Engineer: The target is a bacterial CsbD-like domain-containing protein: MNQHQWEGKWDQMKGQLRQTYGDLTDDELESAKGDREELVGRIKEKYGETKETINQKLDEIASKLN

The starting binder is a nanobody: EVQLVESGGGLVQPGGSLRLSCAASGFTLSTYNMAWYRQAPGKGRELVAGIDVFLIIFYADSVKGRFTISRDNAKNTLYLQMNSLRPEDTAVYYCAAFKRYAGSTDYVPDYWGQGTLVTVSS

Here is the predicted structure of the unmutated complex.
Amino acid sequence: MNQHQWEGKWDQMKGQLRQTYGDLTDDELESAKGDREELVGRIKEKYGETKETINQKLDEIASKLN
Amino acid sequence: EVQLVESGGGLVQPGGSLRLSCAASGFTLSTYNMAWYRQAPGKGRELVAGIDVFLIIFYADSVKGRFTISRDNAKNTLYLQMNSLRPEDTAVYYCAAFKRYAGSTDYVPDYWGQGTLVTVSS
Repeated sequence: MNQHQWEGKWDQMKGQLRQTYGDLTDDELESAKGDREELVGRIKEKYGETKETINQKLDEIASKLN
Repeated sequence: EVQLVESGGGLVQPGGSLRLSCAASGFTLSTYNMAWYRQAPGKGRELVAGIDVFLIIFYADSVKGRFTISRDNAKNTLYLQMNSLRPEDTAVYYCAAFKRYAGSTDYVPDYWGQGTLVTVSS
């Protein structure tokens, strides 16, 4: 039960990420589950943003979900 | 060598507080998804609180509002502040680390600490 509820927060995170980075596919997001370094790398590759900018946006999304 | 070492457990009266610590060595704690689990006598381990690499925080319904998970990256240490403790919180508390889950739905930790006993009794 508890792990399903924690897993559900990732679904919420994915929704927010798609709003910010619309070119990320569900497969790309799911493959980066639990792996911040992978997600940052995929965003940098597709959008060309700096790691600093990407990390700031990720932190803002997390604050909305907490 | 990766190690997770829990401390801060003990005997406390109902309504009391404890802060659990989990000192990590052999890896950088902020690069791992981290969680606290607990195991009461005769029961399985249950997830109590987690903080992932995206800083998303989870609490089990039974502890929400009473427990706070946090991390101190400079000290490479995970914490669980436990307030308003109840007899049903009595358990061995374990720190766990996940670099990545195997498959999309696995939450199997890569590393476990040895546990620290929390007893809440009059």

Where do they meet?

Analyst: On a largely helical surface. Numbering each chain sequentially, without an antibody scheme, binder F54 in CDR2 sits among target W10, M13, R36 and L39. Binder L47, F58 and Y107 surround target W6, while the CDR2 backbone hydrogen-bonds to target K9, R36 and N66. All structures and binding changes here are computed predictions, not observations.

Engineer: What do I56V and I57E in CDR2 do?

Analyst: The candidate ranks better and becomes the incumbent, the design that further edits build on. The smaller V56 stays against target K9 and trades target M13 for A62. E57 keeps the backbone hydrogen bonds to target K9 and N66. Its charge may suit the nearby lysine, but neither edit is isolated.

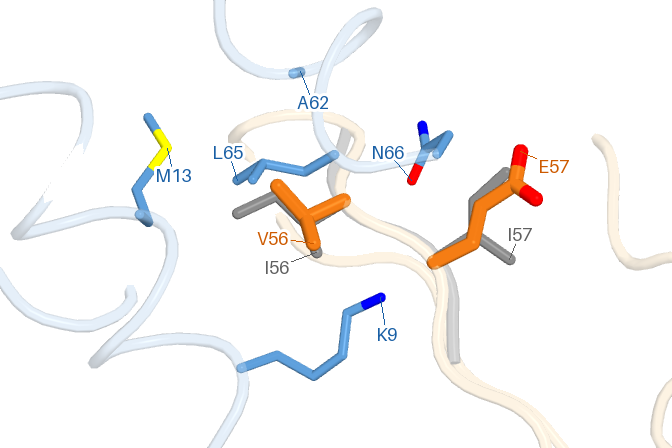
I56V and I57E near target K9, M13, A62 and N66, with old side chains gray, new ones orange and target residues blue. In every panel, a dashed line is a polar contact in that particular model; only those that persist from model to model count as bonds in the text.

Engineer: And Y101R with S104D in CDR3?

Analyst: The predicted effect is positive, and both carry forward. Neither old residue holds a steady contact, whereas R101 grazes target K33 and D104 forms a backbone hydrogen bond to it. Binder F54 also gains contact with that lysine, so closer engagement of this target loop may explain the gain.

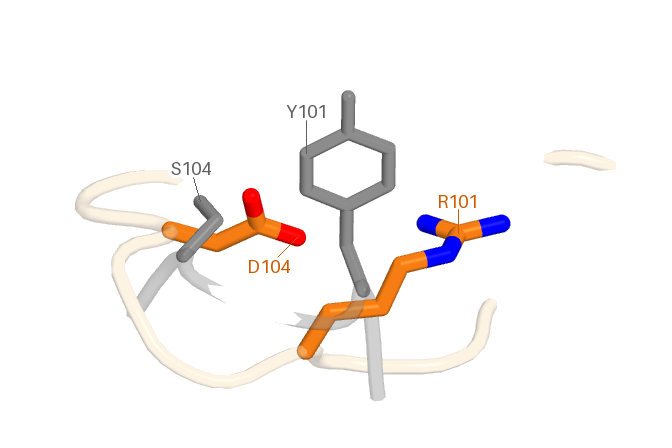
Y101R and S104D, with no target residue near enough to draw.

Engineer: What about V53W and A102W?

Analyst: They rank far worse. Binder V53 lies against target R36, and binder A102 skims target E30, S31 and K33. With tryptophans there, the binder cannot be placed reliably. Excess bulk is a plausible cause.

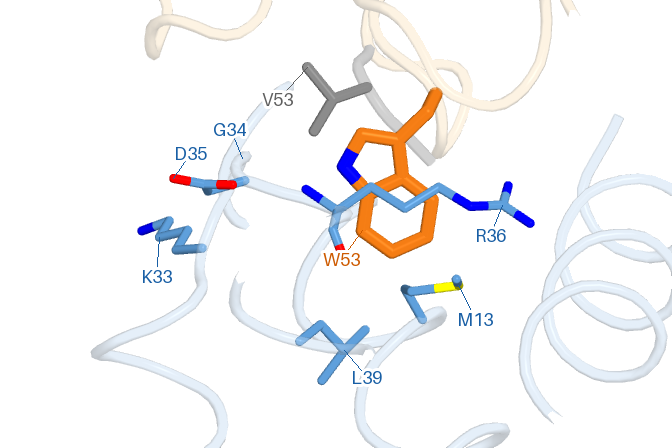
V53W beside target G34, D35 and R36.

Engineer: How do G50D, L55I and R101K fare?

Analyst: The calculation strongly disfavors them. I55 retains the backbone bond to target N66, but the binder shifts: D50 reaches target M1, and residue 101 moves from target K33 to Q3. Framework contacts with target N2, Q3 and W6 disappear. Perhaps the original fit needs the space glycine leaves beside W6.

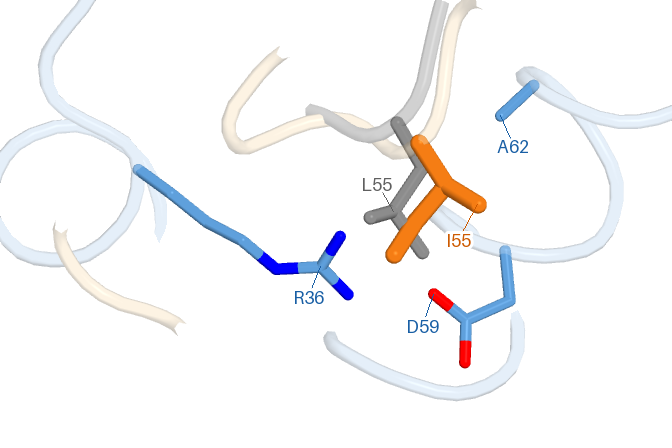
L55I near target R36, D59 and A62.

Engineer: Take G50F, D52I, F58Y and Y107V together.

Analyst: That candidate is far inferior by the score, and its placement is uncertain. All four original residues border target W6, with binder F58 and Y107 packed against it. Adding bulk at 50 while removing a ring at 107 may spoil that enclosure.

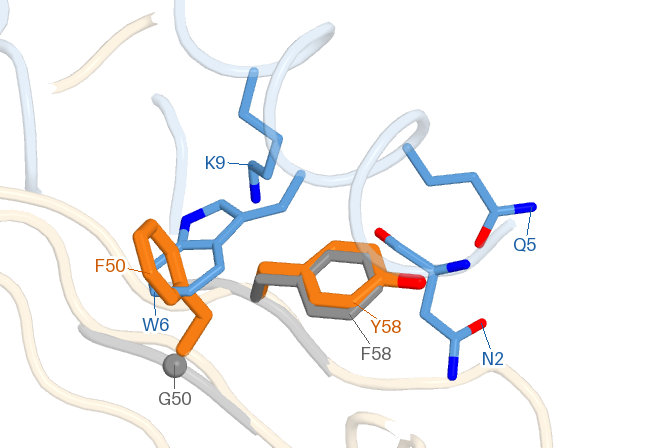
F58Y and G50F overlaid on the incumbent's pose, near target N2, Q5, W6 and K9.

Engineer: Suppose Y107V comes with D52S, R101S and T105N.

Analyst: It ranks far worse. Binder Y107 covers target Q3, W6 and E7, while valine holds no steady contact here. The serines settle against target W6 and K33, apparently without compensating, and N105, like the threonine, stays unengaged.

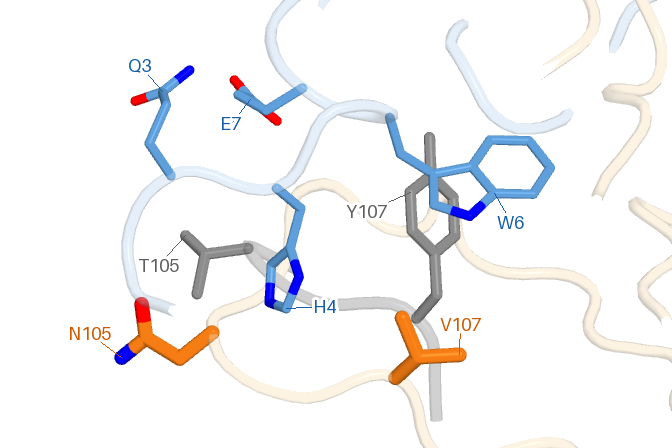
Y107V and T105N near target Q3, H4, W6 and E7.

Engineer: What happens with V53A, F54S, F98I and R101L?

Analyst: The predicted effect is strongly negative. Binder F54 fills the hydrophobic patch around target W10, M13 and L39, which serine only brushes, and A53 loses the backbone bond to target R36. I98 still meets target W6 and L101 gains packing on target K33 and G34, so the shrunken CDR2 side chains are the likelier cause.

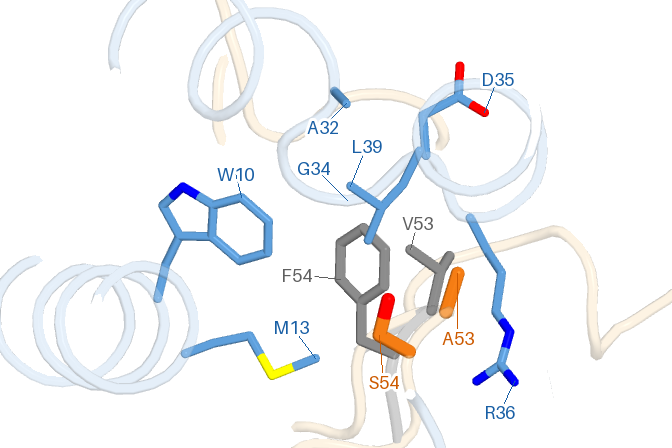
F54S and V53A near target W10, M13, R36 and L39.

Engineer: And L55N, E57I and D104S?

Analyst: They rank worse. The backbone bonds from binder 55 and 57 survive, but S104 loses the bond to target K33, and binder F54 also leaves that lysine. Those losses, or removing the negative charges, could be responsible.

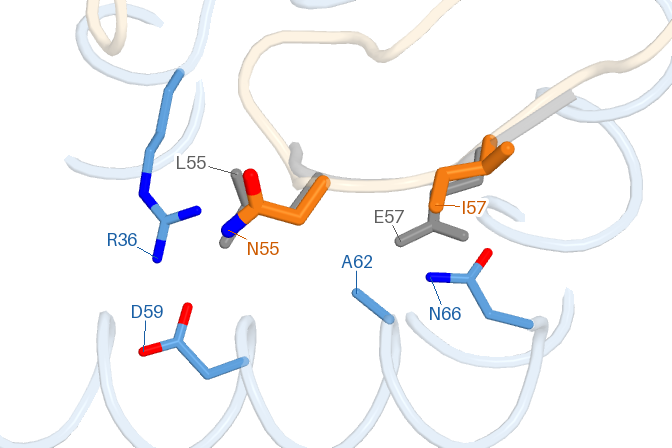
E57I and L55N near target R36, D59, A62 and N66.

Engineer: What of G50Y, D52E, F58R and G103F?

Analyst: The calculation heavily disfavors them and finds no dependable pose. Rings replace glycines beside target W6 and K33, and arginine replaces a phenylalanine lying against target W6 and K9. Crowding and charge repulsion are both possible.

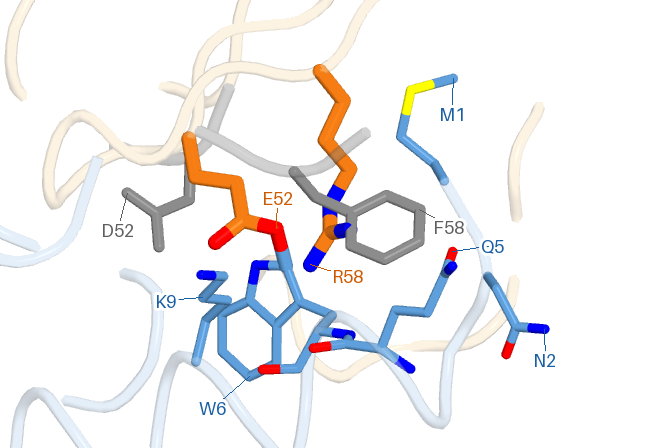
F58R and D52E near target N2, Q5, W6 and K9.

Engineer: Consider M34T, L55G, F58E and D104S.

Analyst: This candidate is inferior by the score. T34 and G55 preserve the earlier contacts, but E58 gives up the ring's packing along target N2, Q5, W6 and K9. The binder shifts, and S104 lets go of target K33. A carboxylate is probably a poor cover for the target's tryptophan.

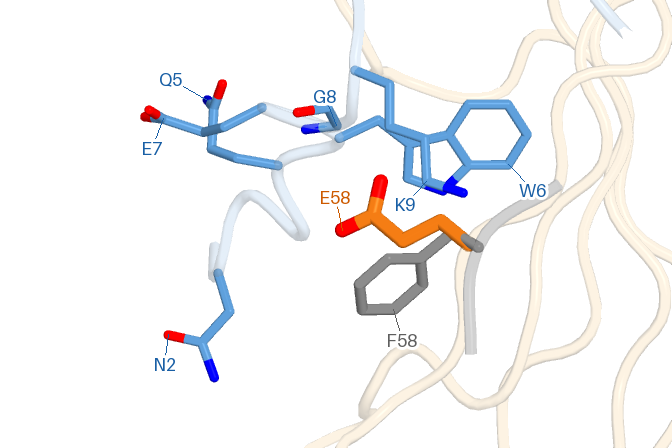
F58E beside target N2 and Q5 through K9.

Engineer: How about E57L with D104Y?

Analyst: The pair ranks far worse. L57 keeps the backbone bond to target N66 but loses the one to K9. Residue 104 leaves target K33 for Q3 and E7, and the new contacts seem not to repay the loss at the two lysines.

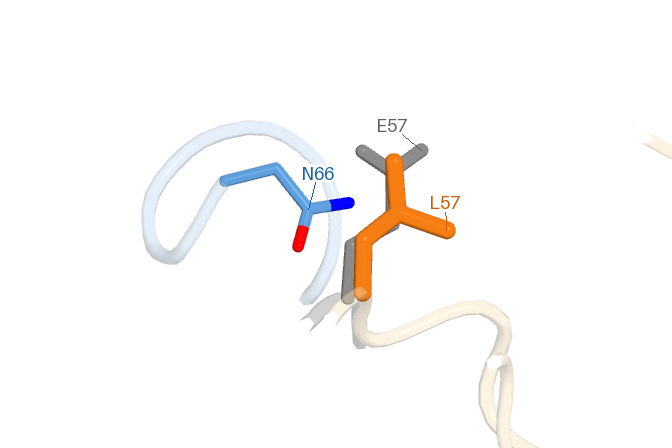
E57L beside target N66.

Engineer: And D52Q, F54E, D104W and Y107I?

Analyst: Their predicted effect is sharply negative, with no trustworthy pose to inspect. The binder loses the rings that meet target W10 and M13 on one side and Q3, W6 and E7 on the other. Burying glutamate in the hydrophobic patch would probably be costly too.

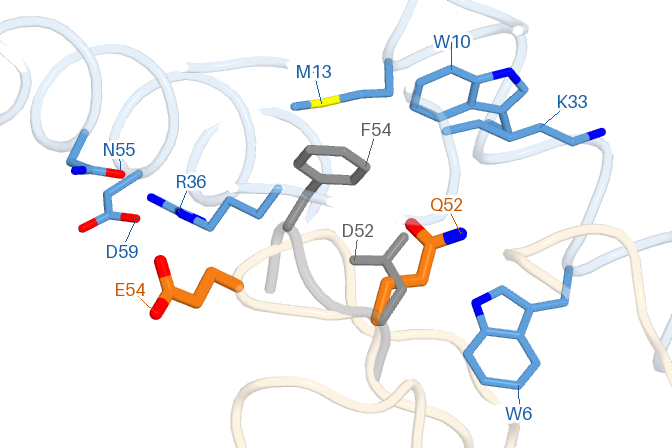
F54E and D52Q overlaid on the incumbent's pose, near target W6, W10, M13 and R36.

Engineer: What do F54L and Y107H give?

Analyst: A far inferior candidate by the score. Leucine still reaches target M13, R36 and L39 but misses W10 and K33, while histidine retains only target Q3. Binder R100 gains a salt bridge to target D35, though binder D104 loses its bond to K33. Side-chain reach appears to matter, beyond being hydrophobic or aromatic.

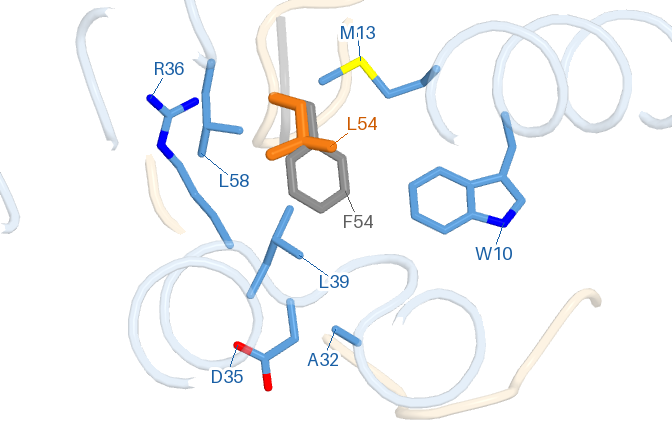
F54L among target W10, M13, R36 and L39.

Engineer: What about N33D, L55G and F58L?

Analyst: The calculation favors them, making this the incumbent. Binder D33 in CDR1 now rests against target W6, where asparagine has no steady contact. G55 keeps the bond to target N66, which needs only backbone. Binder L58 covers less than phenylalanine but stays on target W6 and K9, suggesting that a smaller hydrophobe suffices. Some framework contacts go, and the credit cannot be divided.

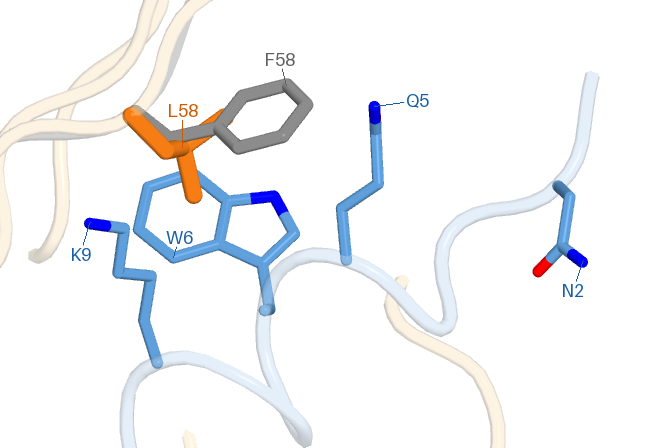
F58L near target N2, Q5, W6 and K9.

Engineer: From there, F54V, V56I, E57R and L58F?

Analyst: They rank far worse. V54 holds only target M13, abandoning W10, R36 and L39. R57 loses the backbone bond to target K9, possibly through charge repulsion. The other edits restore starting residues, with I56 regaining target M13 and F58 meeting target Q5 and W6.

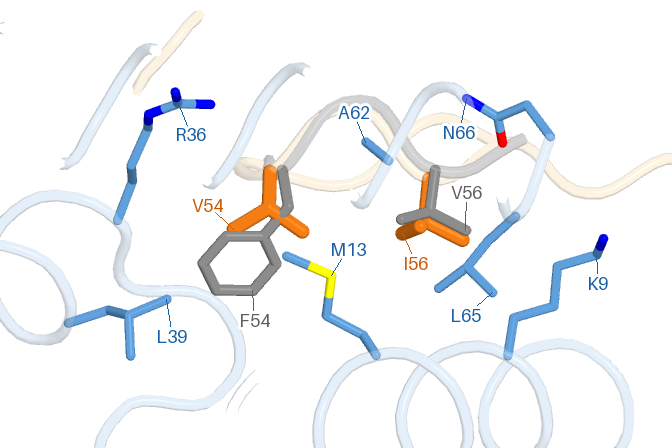
F54V and V56I near target K9, M13, R36, L39 and A62.

Engineer: How do D52S, F98L, D104L and T105I fare?

Analyst: They are superior by the score, and all enter the incumbent. I105 makes a backbone hydrogen bond to target Q3 that the threonine lacks, and binder F54 and Y107 both pick up target K33. S52 still grazes target W6, L98 leaves it, and L104 has no steady partner. The benefit may come from how CDR3 settles.

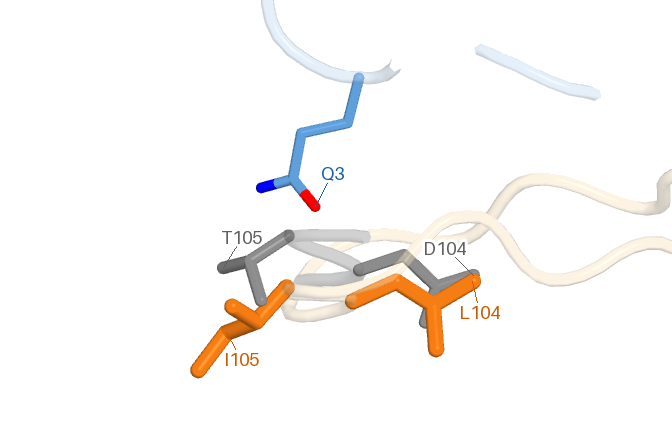
T105I and D104L near target Q3.

Engineer: And E57I with I105T?

Analyst: The predicted effect is negative. Both positions keep their backbone bonds, to target N66 and Q3 respectively, and binder A102 loses its packing against target E30. The contacts do little to explain this result.

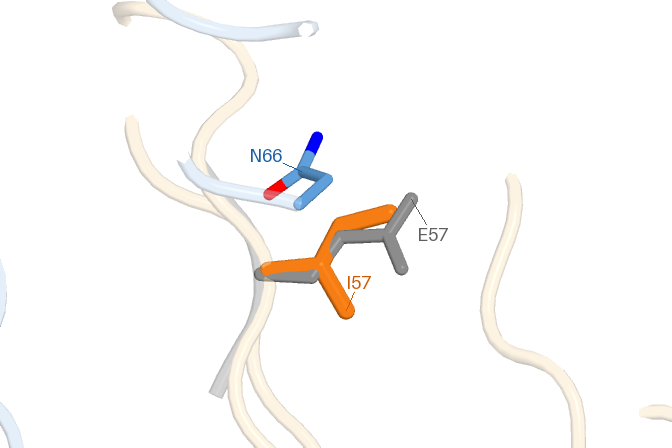
E57I beside target N66.

Engineer: What about I51V, S52D, E57D and Y107V?

Analyst: The calculation disfavors them. The edited CDR2 residues keep their contacts. V107 touches target Q3 and W6 but loses E7 and, lacking a hydroxyl, the hydrogen bond to target K33. Binder I105 also loses its bond to Q3, so the cost may lie in CDR3.

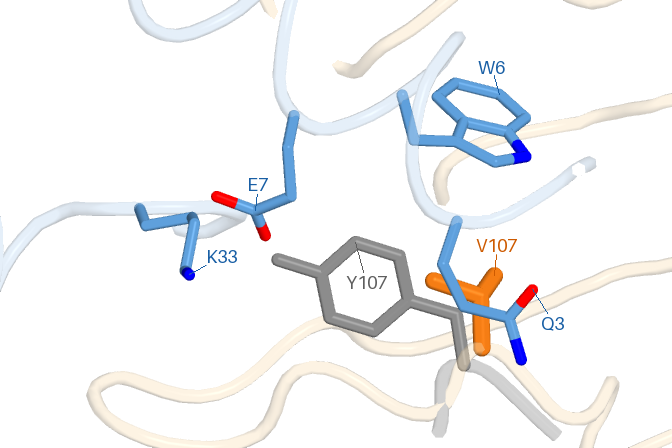
Y107V near target Q3, W6, E7 and K33.

Engineer: Which design is best overall?

Analyst: The incumbent carrying N33D, D52S, L55G, I56V, I57E, F58L, F98L, Y101R, S104L and T105I. It ranks far better than the start, and its interface is predicted with confidence. Its sequence is: EVQLVESGGGLVQPGGSLRLSCAASGFTLSTYDMAWYRQAPGKGRELVAGISVFGVELYADSVKGRFTISRDNAKNTLYLQMNSLRPEDTAVYYCAALKRRAGLIDYVPDYWGQGTLVTVSS

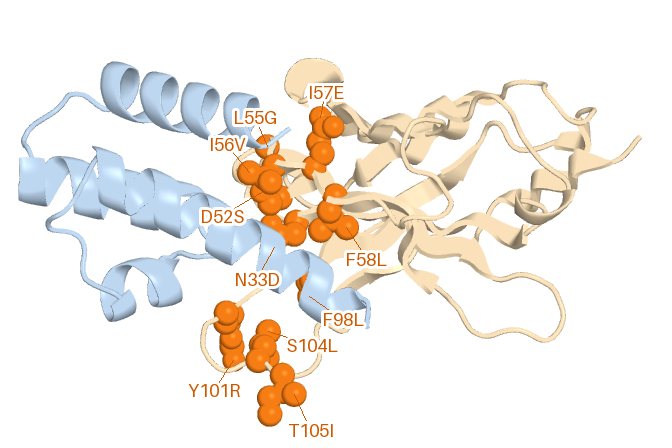
The final complex, with the target pale blue, the binder pale orange and side chains that differ from the start as orange spheres.

Engineer: So what does this target want from a binder?

Analyst: The predictions favor two aromatic anchors: phenylalanine at binder 54, against target W10, M13, R36 and L39, and tyrosine at binder 107, spanning target Q3, W6 and E7 and hydrogen-bonding to K33. Every candidate replacing either ranks worse, though edits always come in groups, so individual preferences are inferences.

Around those anchors, they favor modest hydrophobes at binder 53, 56 and 58, and backbone hydrogen bonds from binder 55 and 57 to target N66 and from binder 105 to target Q3. Glycine suffices at 55, and glutamate appears preferred at 57. They argue against smaller or charged residues at 54, a charge at 58, tryptophans at 53 and 102 together, and replacing binder G50 with a larger residue beside target W6.